# Reading a minibinder interface, variant by variant

The starting design is a helical minibinder of 84 residues. It sits with helices 2, 3 and 4 against a secretion system C-terminal sorting domain-containing protein from Dyadobacter.

Target sequence: MAAIWNLDKKKTVESKRDVTISPNPARDEVQLCGMARMEVATIAVWTRAGQAISLKEKRNGTIDVSHLRPGLYSLVITCWDGSMISKRISIRR

Starting design: QQQIQQELQQYQQFMNALGEEEEELDPEEQEEIEEYLARNSPQEVLRFIRNMVRFLRRHPRLVGRRGRRKIRFFIRRFRQQQQQ

Co-folded model of the target and the binder:
């Protein structure tokens, strides 16, 4: 079995349980629930074409998605400990 | 206690070596850090700072200037708290 597959599984498995985003579909903002705000290092979305778009977290814990075109994205949250959380998000207006 | 102060000094020296003047950290982020310092033990805070510095070393572009300001403020405030 290829060693690459095992390494990729280890890198992507450390998502935090019970983390949710709402609303989904989203329009302009999404709320991140189920994790401490201080744990978050970066937030981005990935398009189907593989382009990463960095997102800004507001002080109230919401994530601004108002600049995203309608469509399906992968929301990726990276924590200071190196763990990552990935959630599918749909932007609809 | 001395071990915590020595480790923080190493992190401060690392941050200083990055060489950039920084703007003031956003007041809302300052308040968030003060709350974290008030709620967590020194050992937990040190572990958190260690993770932030490690992440910065591995992903400096993802952290950016805003993230560097946050890390610097965190270290400075924790050191001040430990000296009192």

Binder E32, Y36, F48 and F74 gather around target M38, while binder F48, N51, M52, F55 and I71 meet target W80. All structures and binding effects here are computed, not measured. Each variant is compared with the working design, the best so far, which stays unchanged unless a variant beats it.

## The helical face and flanking loops

Binder E32 forms a salt bridge with target R37 and touches M38, while binder N51 lies against target W80 and D81. Is E32I+N51S a predicted improvement?

Result: No, a step backward. I32 touches target R37 and M38 without the salt bridge, and S51 hydrogen-bonds to the target W80 backbone. Either replacement could be responsible.

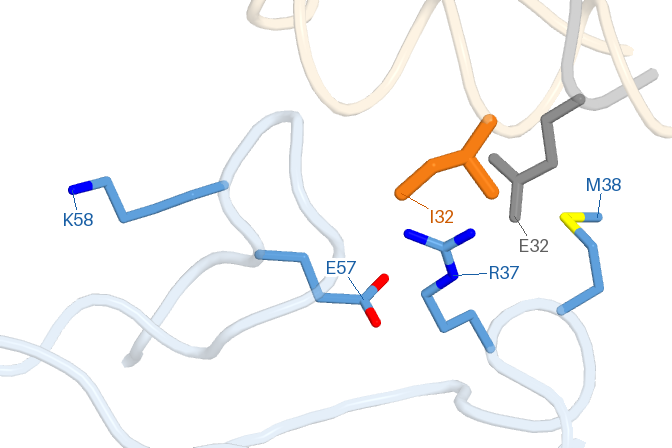
E32I near target R37, M38, E57 and K58, with the old side chain gray, the new one orange and target residues blue. Throughout, dashed lines are the polar contacts of just the one model drawn; the text follows the consensus of the predictions, so the two can differ.

Binder Y36 rests against target M38. Does Y36G help or hurt predicted binding?

Result: It hurts badly. G36 only grazes target W5, and the binder shifts, gaining contacts elsewhere but losing target R59. Glycine probably uncovers M38 and loosens helix 2.

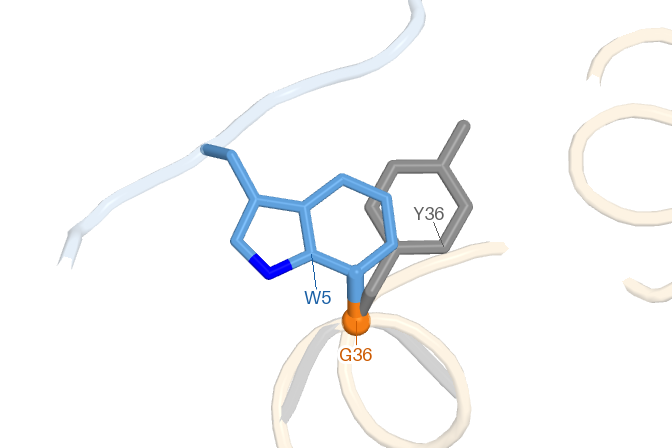
Y36G beside target W5.

Binder F48 contacts target M38, E39 and W80, and binder F74 also meets M38. How does F48Y+F74L rate in the prediction?

Result: Very harmful, most likely. Y48 keeps its partners and adds hydrogen bonds to the target backbone, but L74 scarcely reaches M38. Burying a hydroxyl or shortening the neighboring side chain could each be costly.

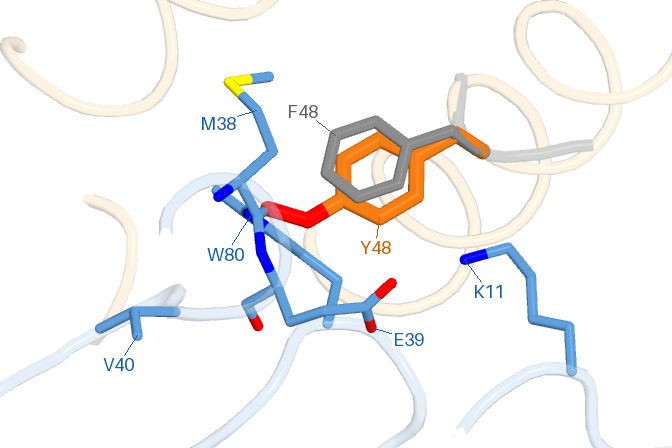
F48Y among target M38, E39, V40 and W80.

Binder E20, in a loop, has no lasting target contact. Is E20G a predicted gain or loss?

Result: Seemingly a wash. G20 also stays clear, and a new hydrogen bond from binder R66 to the target E57 backbone brings no evident benefit.

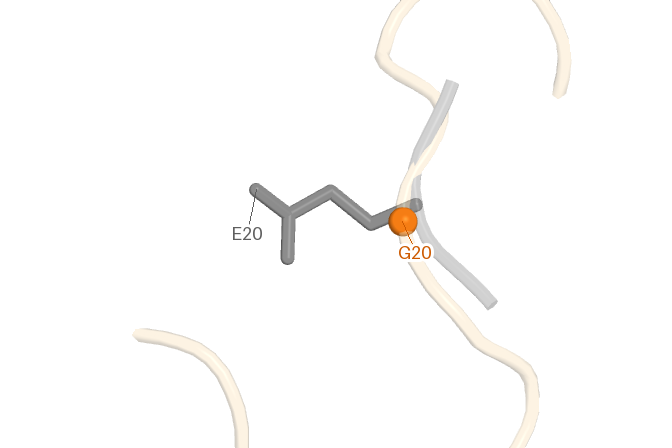
E20G, with no target residue close enough to draw.

Binder E32, in helix 2, meets target R37 and M38. Is E32P expected to improve binding?

Result: No, it is a large step backward. P32 touches only R37, the pose moves, and binder N51 leaves target W80 and D81. Proline probably distorts the helix, besides removing glutamate's polar contacts.

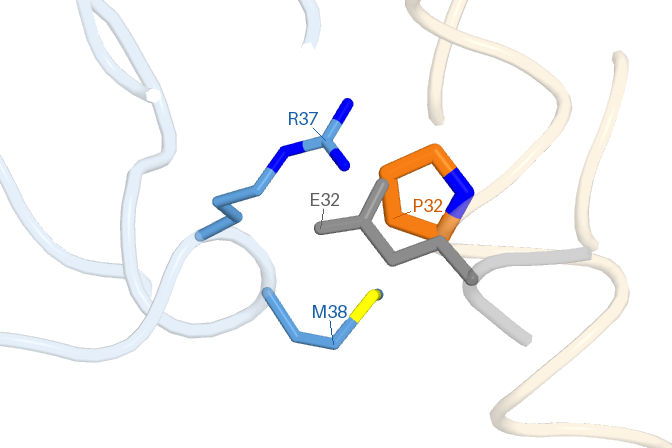
E32P beside target R37 and M38.

Binder L62, in a loop, skims target T42, while binder E32 pairs with target R37. Does E32A+L62Y help or hurt modelled binding?

Result: It hurts. Y62 reaches target I4, L7 and T42, but A32 makes only faint contact with M38. Losing glutamate may outweigh the added packing, though the effects are not separated.

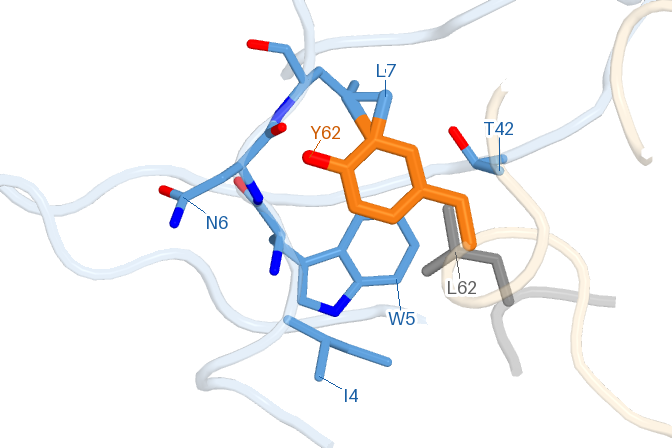
L62Y among target I4, L7 and T42.

Binder F74, in helix 4, leans on target M38. How does F74M rate for predicted binding?

Result: Neutral, most likely. M74 keeps the contact, suggesting that a long nonpolar side chain can stand in for the ring.

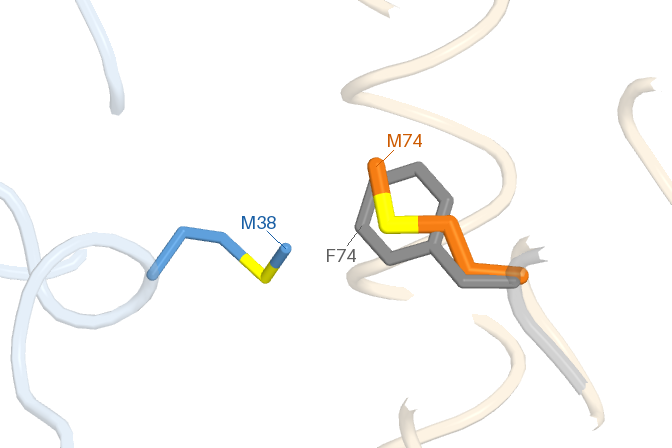
F74M next to target M38.

## The rim of the interface

Binder K70, in helix 4, makes no stable target contact. Is K70I a computed gain or loss?

Result: Seemingly a gain, and it becomes the working design. I70 just brushes target M38, and the binder repositions. Binder D26 takes over the salt bridge to target R37 from E32. Binder E29 now meets R37 and E32 meets target A36, while binder E28 leaves target R59. The benefit may come from this reseating and from less polar surroundings for M38.

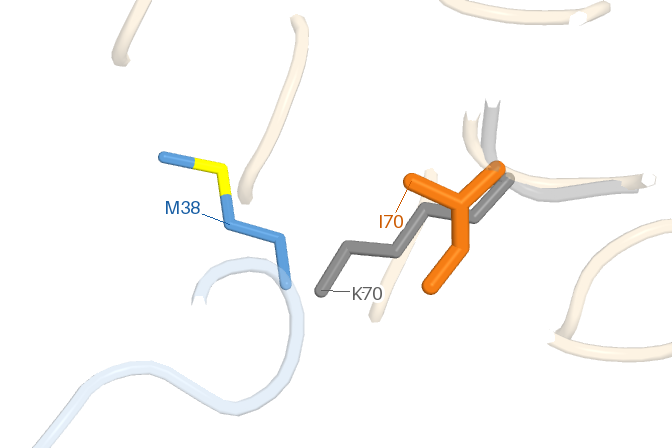
K70I near target M38.

In the binder loop, P60 stays off the target and L62 lightly touches target T42. Is P60G+L62R a predicted improvement?

Result: No, it is on par. G60 and R62 behave like their predecessors, and binder N51 loses target W80 without apparent cost.

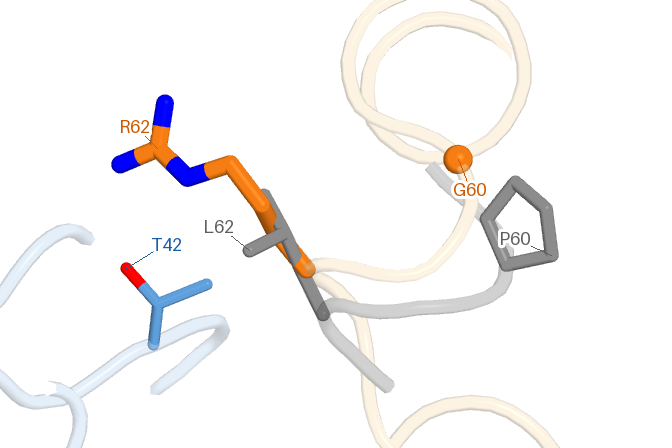
P60G+L62R near target T42.

Binder R61, in the same loop, has no regular target partner. Does R61Q help or hurt predicted binding?

Result: Neither. Q61 finds no partner either, so this charge seems dispensable.

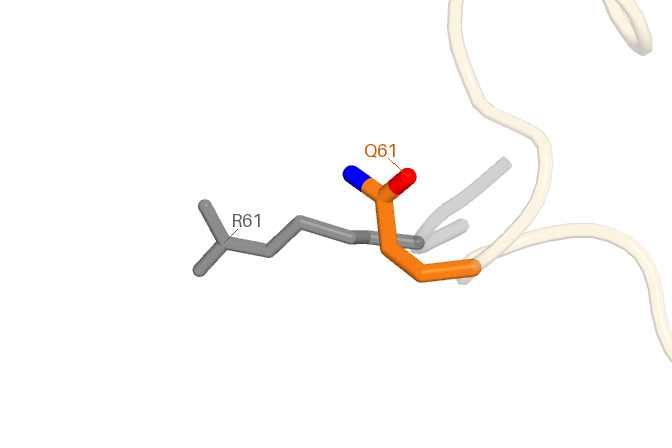
R61Q, with no target residue within drawing range.

In helix 2, binder E29 forms a salt bridge with target R37 but also sits near the negatively charged target E57. Binder A38 makes no sustained contact. How does E29L+A38Q rate in the prediction?

Result: Beneficial, most likely, and both replacements join K70I in the working design. L29 nestles against target R37 and M38, Q38 stays off the target, and binder N51 leaves target W80. Added packing and relief from charge repulsion are plausible reasons, but neither replacement is tested alone.

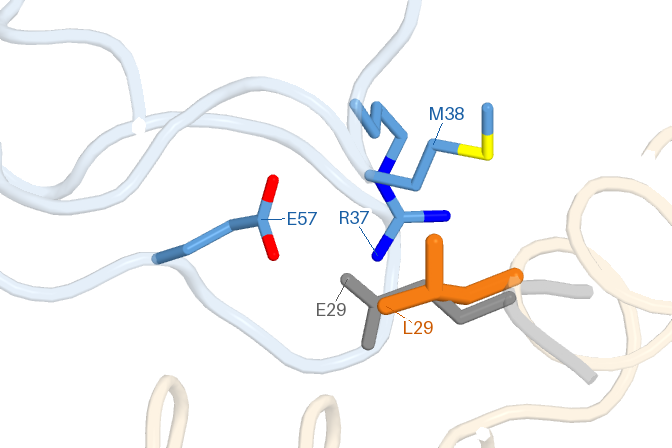
E29L among target R37, M38 and E57.

Binder Y36 covers target M38, and binder V63, in the loop, touches target W80. Is Y36M+V63F a modelled gain or loss?

Result: Seemingly a loss. M36 contacts target W5 and M38, but F63 leaves W80 and only grazes T42. Binder F48 also loses W80 and F55 loses T42. Poorer packing around W80 may be the cost, though M36 could contribute.

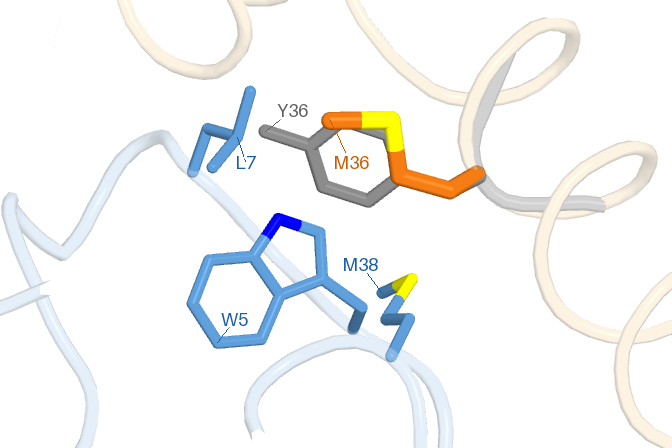
Y36M near target W5, L7 and M38.

## Around target R37, M38 and W80

Binder L29 lies against target R37 and M38. Binder E32 now touches target A36, R37 and M38, hydrogen-bonding to the backbone of the last two. Is L29K+E32F expected to improve binding?

Result: No, it is a major step backward, and no reliable binding arrangement emerges. Lysine might repel R37, and a phenylalanine side chain cannot supply those hydrogen bonds.

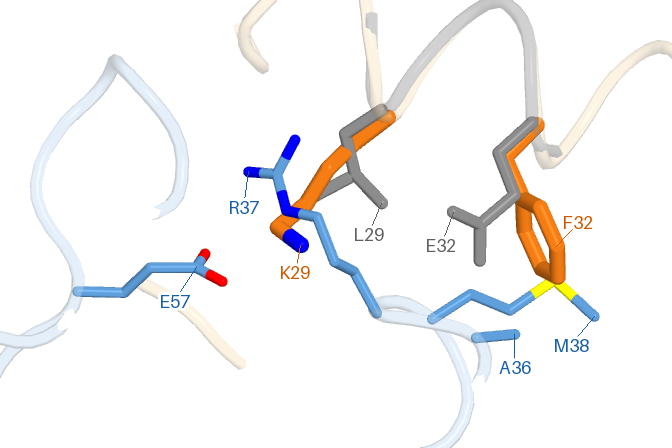
L29K+E32F laid onto the earlier pose, near target A36, R37, M38 and E57.

Binder R66, in helix 4, forms a salt bridge with target E57 and hydrogen-bonds to the backbone of target R37 and V40. Does R66K help or hurt computed binding?

Result: Neither. K66 keeps the salt bridge but drops the backbone bonds and approaches the positive R37. Pairing with E57 may be enough here.

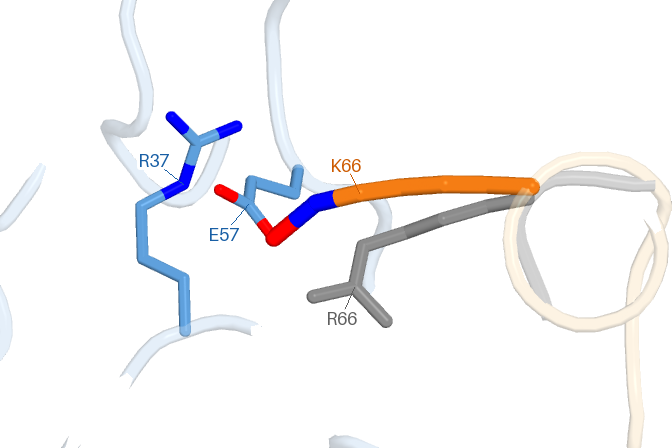
R66K near target R37 and E57.

Binder F74 still rests on target M38. How does F74M rate in the prediction for this working design?

Result: Neutral, most likely. M74 again maintains the contact, so its nonpolar reach appears sufficient.

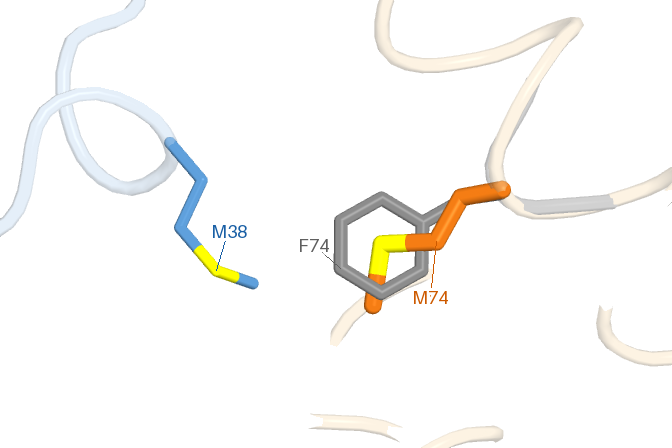
F74M beside target M38.

Binder E32 bonds to the target backbone at R37 and M38, while binder M52, in helix 3, presses against target W80. Is E32Y+M52S a predicted gain or loss?

Result: Seemingly a heavy loss, with no dependable placement of the binder. Tyrosine may not fit glutamate's space, and serine may leave W80 uncovered.

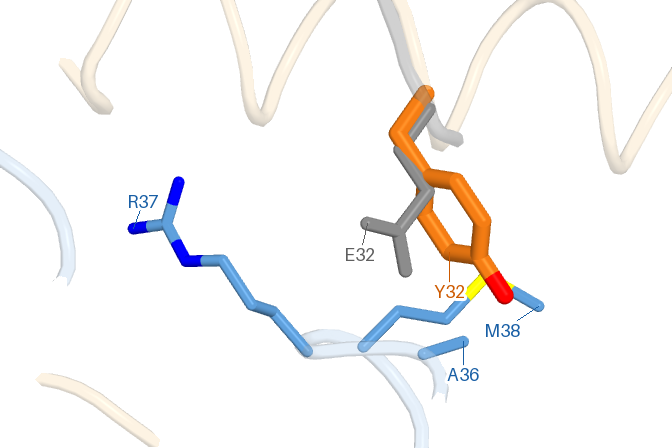
E32Y laid onto the earlier pose, near target A36, R37 and M38.

Binder G67, in helix 4, is in slight contact with target W80. Is G67F a predicted improvement?

Result: No, it is far worse. F67 contacts target V40, A41, I43 and W80, but binder V63 loses W80. The ring probably crowds a close approach, showing that added contact need not mean better fit.

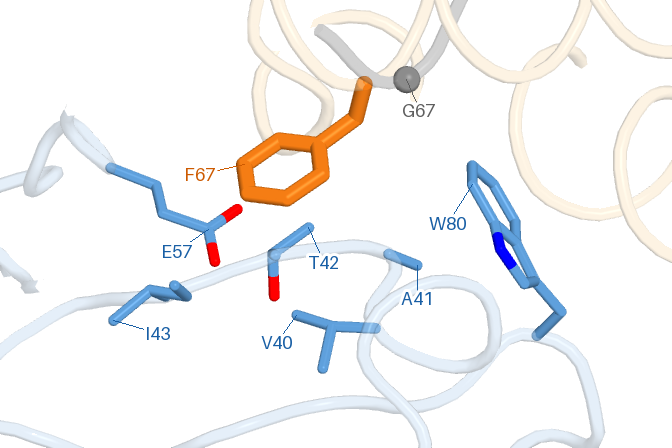
G67F among target V40, A41, I43 and W80.

Binder E24, in a loop, makes a backbone hydrogen bond with target R59, and binder M52 meets target W80. Does E24D+M52K help or hurt modelled binding?

Result: It hurts greatly. D24 hardly reaches R59, and although K52 still touches W80, binder F48 no longer does. A charge in this nonpolar cluster is a plausible cause, but the lost hydrogen bond may also matter.

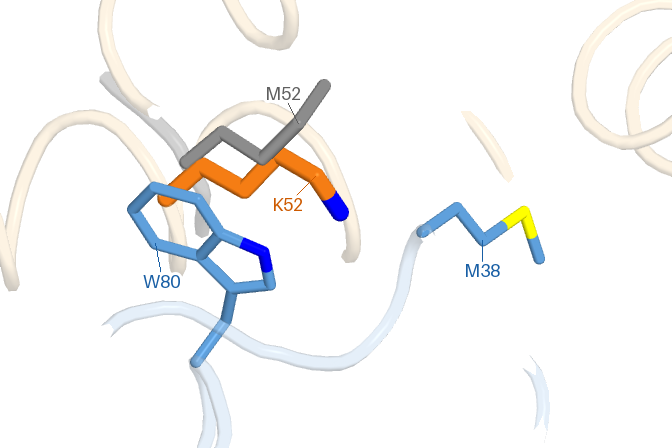
M52K near target M38 and W80.

## What this target wants

The best design carries E29L+A38Q+K70I. It is predicted to bind far better than the start, through a confidently modelled interface.

Final design: QQQIQQELQQYQQFMNALGEEEEELDPELQEEIEEYLQRNSPQEVLRFIRNMVRFLRRHPRLVGRRGRRIIRFFIRRFRQQQQQ

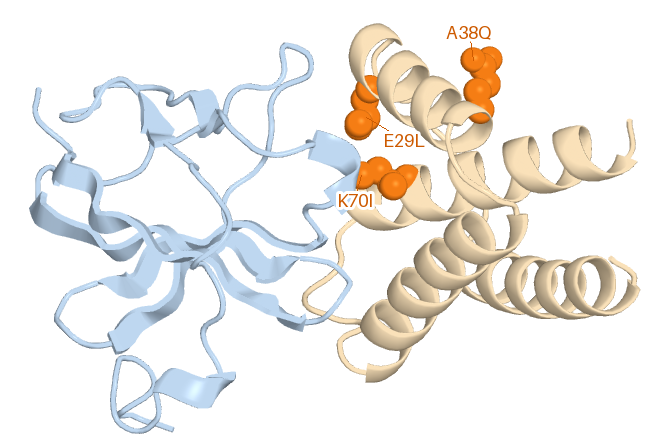
The final complex, with the target pale blue, the binder pale orange and side chains that differ from the start as orange spheres.

The predictions favor nonpolar cover for target M38 and W80. Binder L29, I33, Y36, F48 and F74 surround M38, with I70 nearby, and methionine serves equally well at binder position 74. Binder F48, M52, F55, V63 and I71 enclose W80.

Around that core, they favor keeping binder E32 against the target backbone, D26 paired with target R37, and arginine or lysine at binder position 66 facing target E57. Every variant replacing E32 fares worse, although only proline is tested alone. Binder loop positions 20, 60, 61 and 62 appear more tolerant.

The clearest replacements to avoid, by these predictions, are proline at binder position 32, glycine at 36 and a bulky ring at 67. Polar or charged side chains at 48 and 52 also look risky, though that evidence comes from paired replacements.